The target is an NlpC/P60 domain-containing protein, shown here possibly as a single domain: MRKITYLLLLLLTISACKSTKSTSSSSKKSPKTTTVSKINKTDAPESASIKNIIKTAEKYNGVRYKYGGTSKSGMDCSGLITTAYNSENIALPRTTGGLATTGDWVDVKEVQKGDLLFFATKKNSRHINHVGMVTESRPGYVEFIHASTSKGVMTSELSEKYWYFAFVQARRIL

The starting design is a 73-residue minibinder: DFWGFMFEFFQNLDDDQIRRLSDADFARAFEDFVNSNPEVRRLSDRGKRRLYRYIRREYRDFRRFFYGDDDDQ

The predicted pose of the binder on its target:
Amino acid sequence: MRKITYLLLLLLTISACKSTKSTSSSSKKSPKTTTVSKINKTDAPESASIKNIIKTAEKYNGVRYKYGGTSKSGMDCSGLITTAYNSENIALPRTTGGLATTGDWVDVKEVQKGDLLFFATKKNSRHINHVGMVTESRPGYVEFIHASTSKGVMTSELSEKYWYFAFVQARRIL
Amino acid sequence: DFWGFMFEFFQNLDDDQIRRLSDADFARAFEDFVNSNPEVRRLSDRGKRRLYRYIRREYRDFRRFFYGDDDDQ
């Protein structure tokens, strides 16, 4: 009885990076399937839309972390992603969990600019609770932008042992 | 869980060490990890061997991704 109650309280406190469901779910209904299909038809590793999406995300470099944030007054991890993709009229789920099932799975060795990287940052959990977007990719080098809870919006490298061993999966929207 | 132990093991390594661990250095690093982590120490001998193989595989995949496969050991 107390263990179950304790777990419920823990879940409430852990959802900080995932953002609120109620805010994101009301605005992120459509066109994922169509957009994914269009992405799968292109053979270009990078498009003008991807460059603009990355450029939009980079405008938030240095912005402090804020649960539920989508602006320069504060940004959370999934808020950065949805804000960047909204700049190209691509509506995505607002939560990290919703993003983690969107688009196509990508092998980490095949990631490209604009792809999403998902992480589990709690020591004893494989649960995805963090997301970033690839800003640069070449053999042996992957760089991504994300809203870190401790440092705000920043770029990090997947070759850092913290990020590599926290990595769970990658997804491609476009 | 083994993922949590794997994560902690690699966080304790120096970035230069993680690039260049010989098989002997890796085994020594794992022994130090066992001695410094009470939850790992409480594993059975079979549990410790399974954890070692799991961490070893993860290290190989890491090296292949960033440094090529010339150290596939």

The site includes the target's helical residues Lys161, Tyr162, Tyr164, Phe165 and Ala166, the strand residues Val142 and Val168, and nearby loops. All structures here are computed models, and every binding outcome is predicted from them rather than measured. Each variant carries one mutation in the binder and is compared with the baseline, the best design so far.

## Variant 1

The first mutation is phenylalanine 62 to tyrosine, in helix 4. The starting design has no reliable placement on the target, so Phe62 has no assignable contacts.

Predicted binding is much stronger, and this variant becomes the baseline. Tyr62 packs against target Ser159, Tyr164 and Phe165 and hydrogen-bonds to the Ser159 backbone. The added hydroxyl probably fixes the ring in place while preserving its aromatic packing.

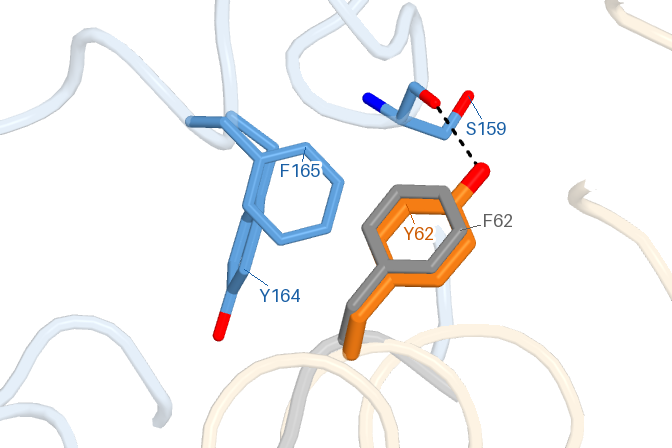
Phenylalanine 62 to tyrosine beside Ser159, Tyr164 and Phe165, with the old side chain gray, the new one orange and target residues blue. Dashes in these pictures mark polar contacts in a single prediction; some don't hold up in repeat predictions, and the text doesn't count them.

## Variant 2

Aspartate 15 to glutamine removes a negative charge from a loop residue that rests against target Lys161.

The variant is predicted to bind far more weakly and is discarded. It has no dependable pose to inspect, but this baseline may rely on attraction between the aspartate and the lysine.

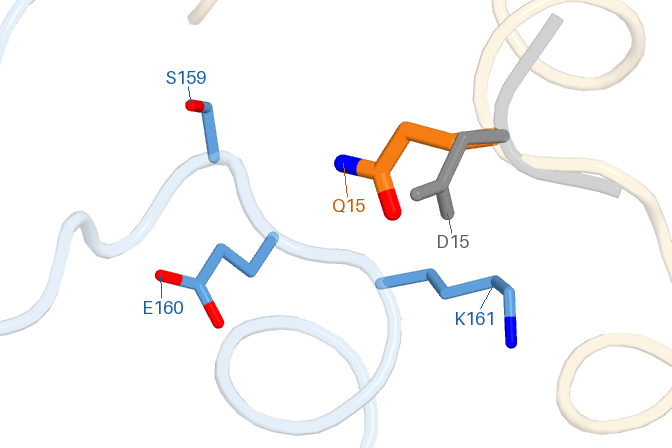
Aspartate 15 to glutamine, overlaid on the earlier pose near target Ser159, Glu160 and Lys161.

## Variant 3

Arginine 20 to asparagine alters a loop residue with no consistent target contact.

Predicted binding is about the same, so the baseline stands. The pose shifts, but Asn20 also forms no lasting contact, which probably explains the tolerance.

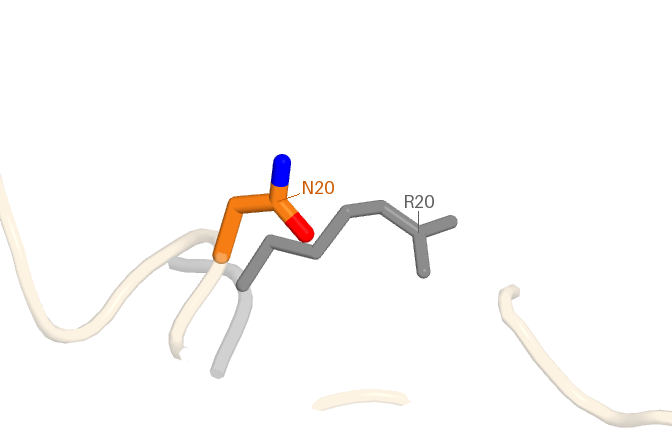
Arginine 20 to asparagine, with no target residue close enough to draw.

## Variant 4

In helix 1, the mutation is glutamine 11 to tyrosine. Gln11 packs against target Tyr162, and its backbone hydrogen-bonds to Lys161.

This is predicted to destabilize the complex greatly, and Gln11 stays. The variant cannot be placed with confidence. A rigid ring may fit poorly where the slender glutamine lies.

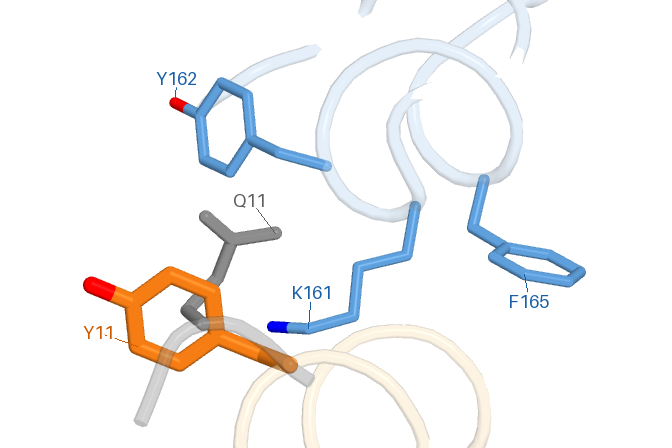
Glutamine 11 to tyrosine near target Lys161, Tyr162 and Phe165.

## Variant 5

Phenylalanine 10 to tyrosine adds a hydroxyl to a helix 1 ring that lies against target Phe165.

Predicted binding hardly changes, and the baseline is kept. Although the pose moves, Tyr10 still packs on Phe165. Unlike the hydroxyl of Tyr62, this one finds no partner on the target.

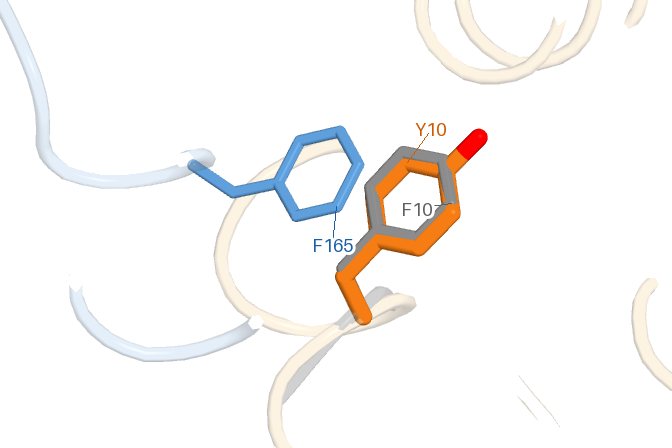
Phenylalanine 10 to tyrosine beside target Phe165.

## Variant 6

Glutamate 58 to arginine reverses a charge in helix 4. Glu58 only grazes target Thr5, Leu8, Tyr164 and Phe165.

The variant is predicted to bind much more tightly and becomes the baseline. In a shifted pose, Arg58 packs on Phe165 and hydrogen-bonds to the Tyr164 backbone. Arginine probably suits this spot because it is long enough to reach the ring and can donate a hydrogen bond, which glutamate normally cannot.

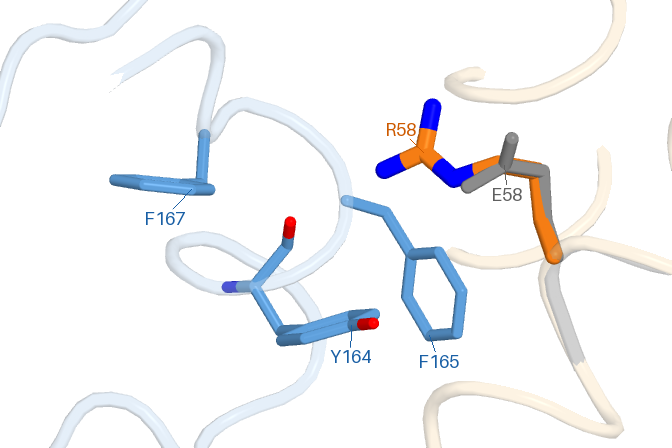
Glutamate 58 to arginine near target Tyr164, Phe165 and Phe167.

## Variant 7

Glutamate 31 to aspartate shortens a helix 2 side chain that has no persistent contact with the target.

Predicted binding is essentially unchanged, and Glu31 is retained. Asp31 keeps the charge and likewise stays out of the interface.

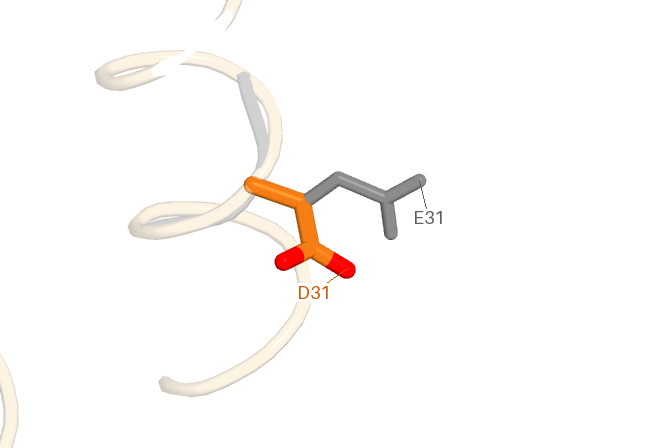
Glutamate 31 to aspartate, with no target residue within drawing range.

## Variant 8

Phenylalanine 65 to arginine replaces a helix 4 ring that packs against target Val108, Lys109 and Val142.

Predicted binding is weaker, so the mutation is dropped. Arg65 hydrogen-bonds to the Val108 backbone and still touches Lys109, but no longer packs on either valine. The new bond apparently does not repay the lost hydrophobic contact, and a positive charge beside lysine may add to the cost.

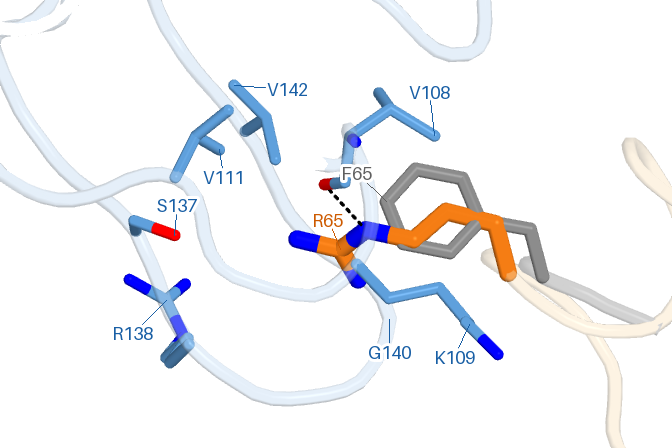
Phenylalanine 65 to arginine among target residues including Val108, Lys109 and Val142.

## Variant 9

Aspartate 15 to glutamine is now made in the baseline containing Arg58. Here Asp15 forms a salt bridge with target Lys161.

This time the mutation is predicted to stabilize the complex, and it joins the baseline. The pose shifts, and Gln15 hydrogen-bonds to the backbones of Ser159 and Lys161 while packing on Glu160 and Lys161. Variants 2 and 9 differ only at binder position 58, so Arg58 may hold the binder well enough for glutamine to exchange the salt bridge for backbone bonds. A mutation's effect can depend on its background.

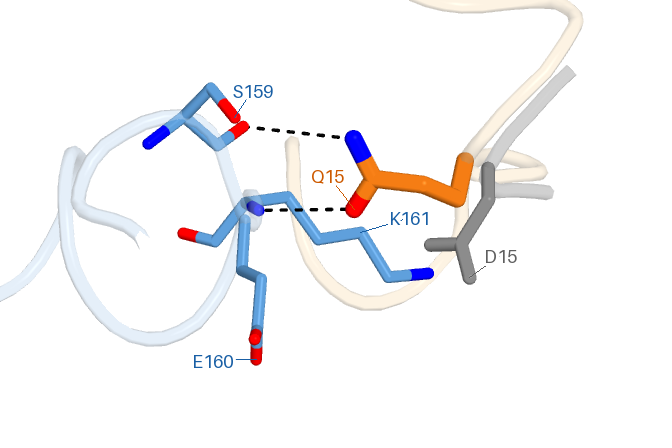
Aspartate 15 to glutamine beside target Ser159, Glu160 and Lys161.

## Variant 10

Glutamine 11 to glutamate swaps an amide for an acid of similar size. Gln11 now hydrogen-bonds to target Lys161 through its own backbone and through its side chain, which reaches the lysine's backbone. It also packs on Tyr162.

The variant is predicted to bind more weakly and is set aside. Glu11 keeps only the bond from its backbone, while binder Phe10 gains a similar one to Lys161. Taken with variant 4, this suggests that the position needs both glutamine's shape and its donor amide.

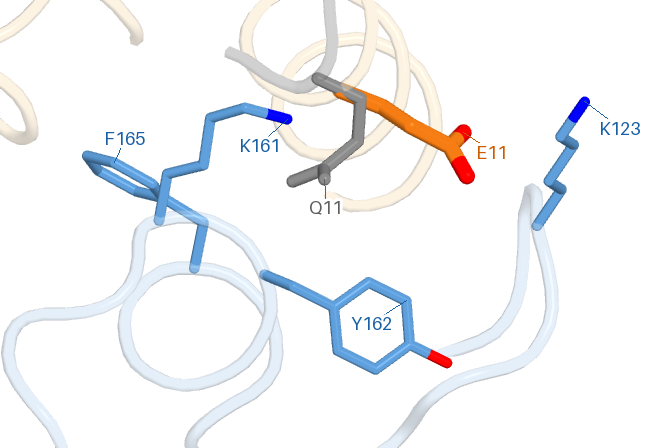
Glutamine 11 to glutamate near target Lys161, Tyr162 and Phe165.

## Variant 11

Methionine 6 to lysine puts a charge on a helix 1 residue that touches target Phe165.

The predicted effect is neutral, and Met6 remains. Lys6 still packs on Phe165 and adds a hydrogen bond to its backbone. Lysine's long carbon chain can probably stand in for methionine, though the extra bond brings no evident gain.

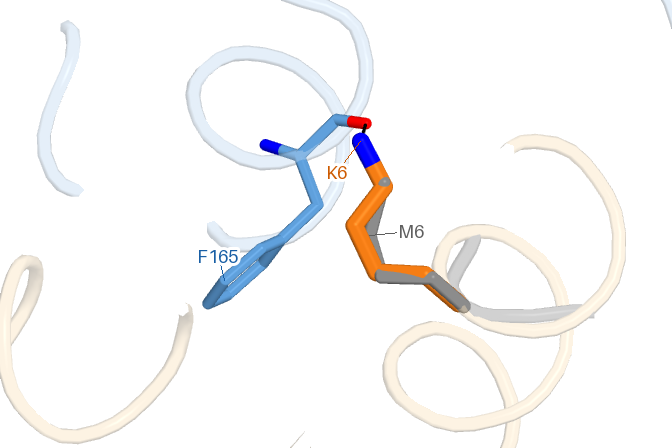
Methionine 6 to lysine beside target Phe165.

## Variant 12

Phenylalanine 10 to glutamate replaces a ring lying against target Phe165 with an acid.

Predicted binding weakens, leaving the baseline in place. Glu10 touches Phe165 and Lys161, forming a salt bridge and a backbone hydrogen bond with the lysine, and binder Phe7 gains contact with target Thr121. However, binder Gln11 loses its hydrogen bonds to Lys161 and its packing on Tyr162. That disruption and the missing ring, which tyrosine preserved, probably outweigh the gains.

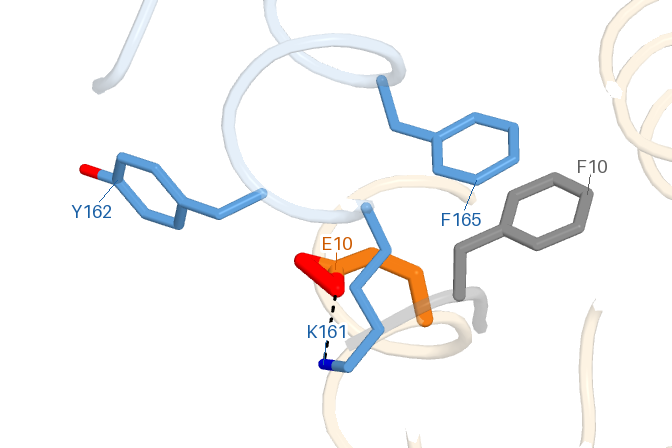
Phenylalanine 10 to glutamate near target Lys161, Tyr162 and Phe165.

## Variant 13

Phenylalanine 7 to lysine changes a helix 1 residue packed against target Tyr162, Phe165 and Ala166.

The variant is predicted to bind about as well as the baseline and is not adopted. Lys7 gives up Tyr162 but keeps Phe165 and Ala166, touches Lys123, and hydrogen-bonds to the backbones of Ala120 and Lys122. Binder Gln11 trades its side-chain bond to Lys161 for packing. Gains and losses seem to cancel.

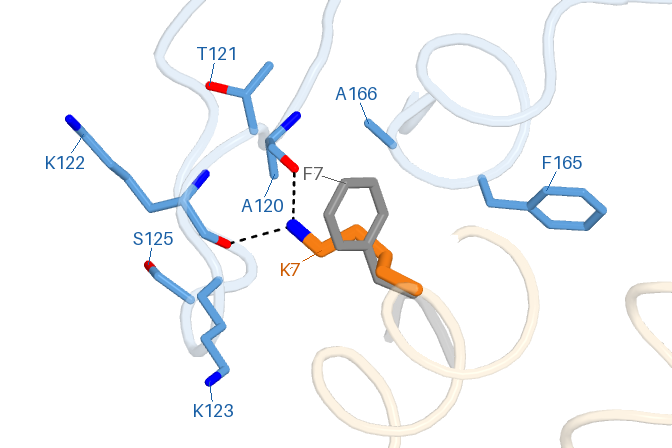
Phenylalanine 7 to lysine among target residues including Ala120, Lys122, Lys123, Phe165 and Ala166.

## Variant 14

Phenylalanine 66 to glycine removes a helix 4 side chain that contacts target Gly140, Leu158, Ser159 and Tyr164.

Predicted binding is far weaker, and Phe66 is kept. No reliable pose remains. Glycine presumably leaves this patch unfilled, and its flexibility may also loosen the helix.

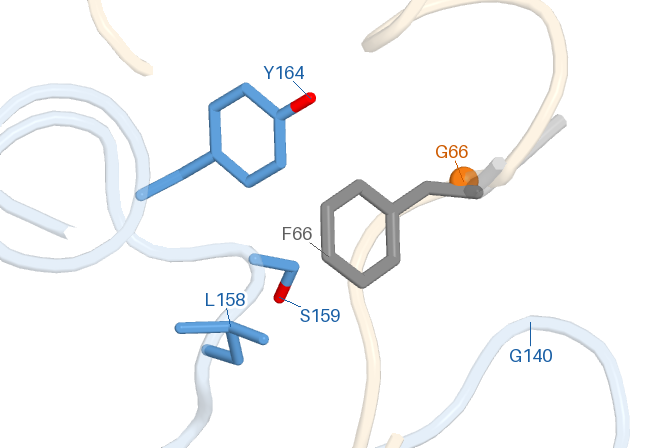
Phenylalanine 66 to glycine, overlaid on the earlier pose near target Gly140, Leu158, Ser159 and Tyr164.

## Variant 15

Leucine 13 to aspartate alters a loop residue whose backbone hydrogen-bonds to target Lys161.

The mutation is predicted to destabilize the complex severely and is rejected. Asp13 keeps that bond, so its own contacts do not explain the result. The pose shifts: the backbones of binder Phe10 and Asn12 now bond to Lys161, Gln11 loses its bonds there, and Gln15 leaves target Glu160. Leucine may help hold the binder's loop in shape.

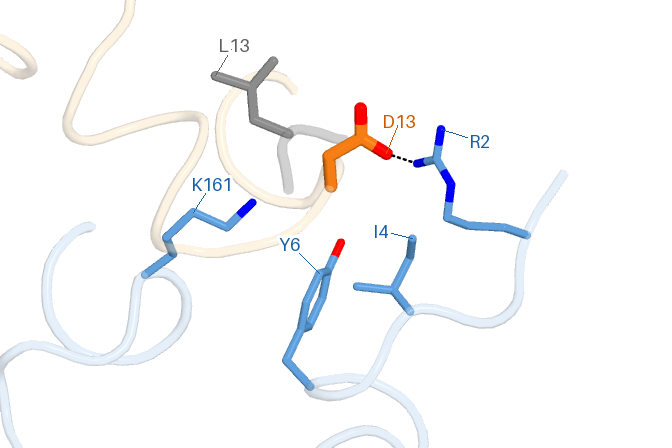
Leucine 13 to aspartate with target Arg2, Ile4, Tyr6 and Lys161.

## Variant 16

Arginine 58 to alanine trims a side chain that, in the current baseline, packs on target Phe165 without its earlier hydrogen bond.

The variant is predicted to bind more weakly, so Arg58 stays. Ala58 merely brushes Tyr164 and Phe165, the pose moves, and binder Trp3 loses contact with target Ala120. Since neither alanine nor glutamate packs well here, arginine probably contributes more than the removal of a negative charge.

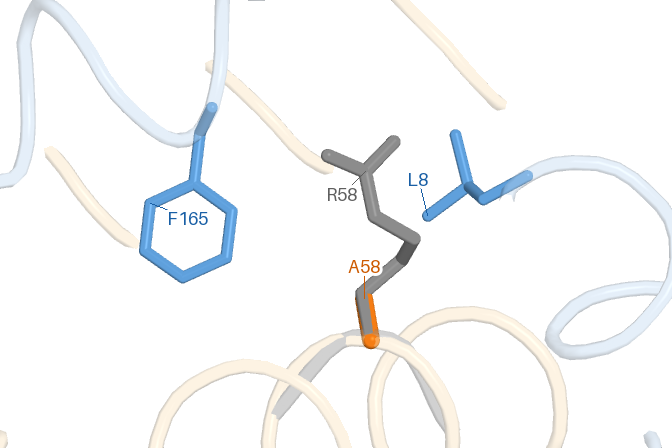
Arginine 58 to alanine near target Leu8 and Phe165.

## Variant 17

Tryptophan 3 to phenylalanine shrinks a helix 1 ring that lies against target Ala120, Arg126, Ala166 and Val168.

Predicted binding stays level, and Trp3 is retained. Phe3 touches the same residues, and binder Arg58 regains its hydrogen bond to the Tyr164 backbone. The smaller ring appears sufficient.

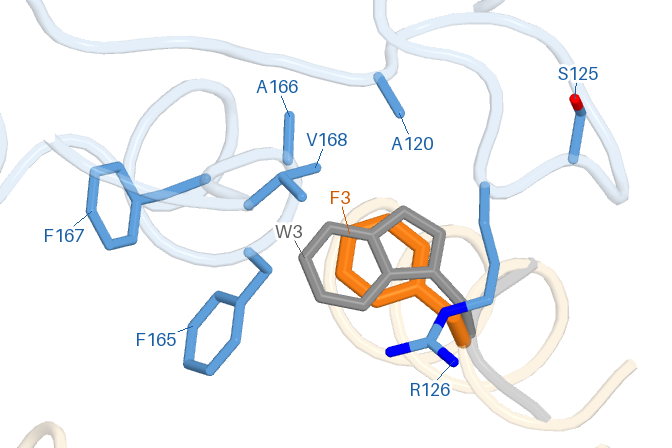
Tryptophan 3 to phenylalanine among target residues including Ala120, Arg126, Ala166 and Val168.

## The final design

Variant 9 is the best overall, combining phenylalanine 62 to tyrosine, glutamate 58 to arginine and aspartate 15 to glutamine. Its interface is modeled with confidence, and it is predicted to bind far more tightly than the starting design.

Its sequence is: DFWGFMFEFFQNLDQDQIRRLSDADFARAFEDFVNSNPEVRRLSDRGKRRLYRYIRRRYRDYRRFFYGDDDDQ

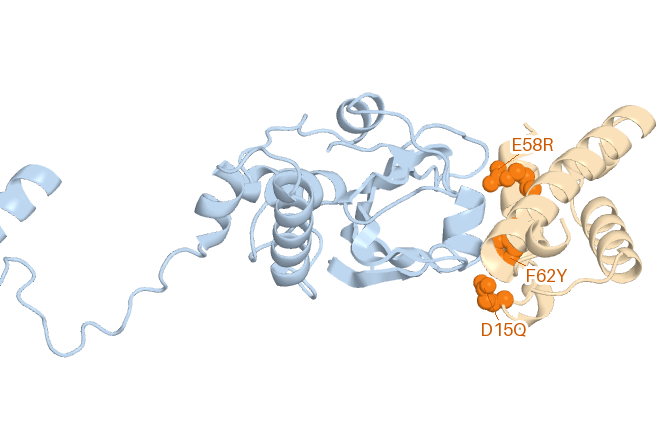
The final complex, with the target pale blue, the binder pale orange and side chains that differ from the start as orange spheres.

The predictions favor a binder that surrounds target Phe165 with helices 1 and 4. In helix 4, they favor tyrosine at 62 for packing and a backbone hydrogen bond, arginine at 58 to reach Phe165, and phenylalanines at 65 and 66 to cover the patches around target Val142 and Leu158. Helix 1 is more permissive, accepting either aromatic residue tested at 3 and 10, and lysine at 6 or 7.

Along target Ser159 to Lys161, the predictions favor neutral amides that bond to the backbone: glutamine at binder position 11 and, once Arg58 is present, at 15, with leucine kept at 13. Binder positions 20 and 31 make no steady contact and tolerate the mutations tried. The changes to avoid are acids at 10, 11 or 13, even with Lys161 close by, tyrosine at 11, glutamate or alanine at 58, and loss of the ring at 65 or 66.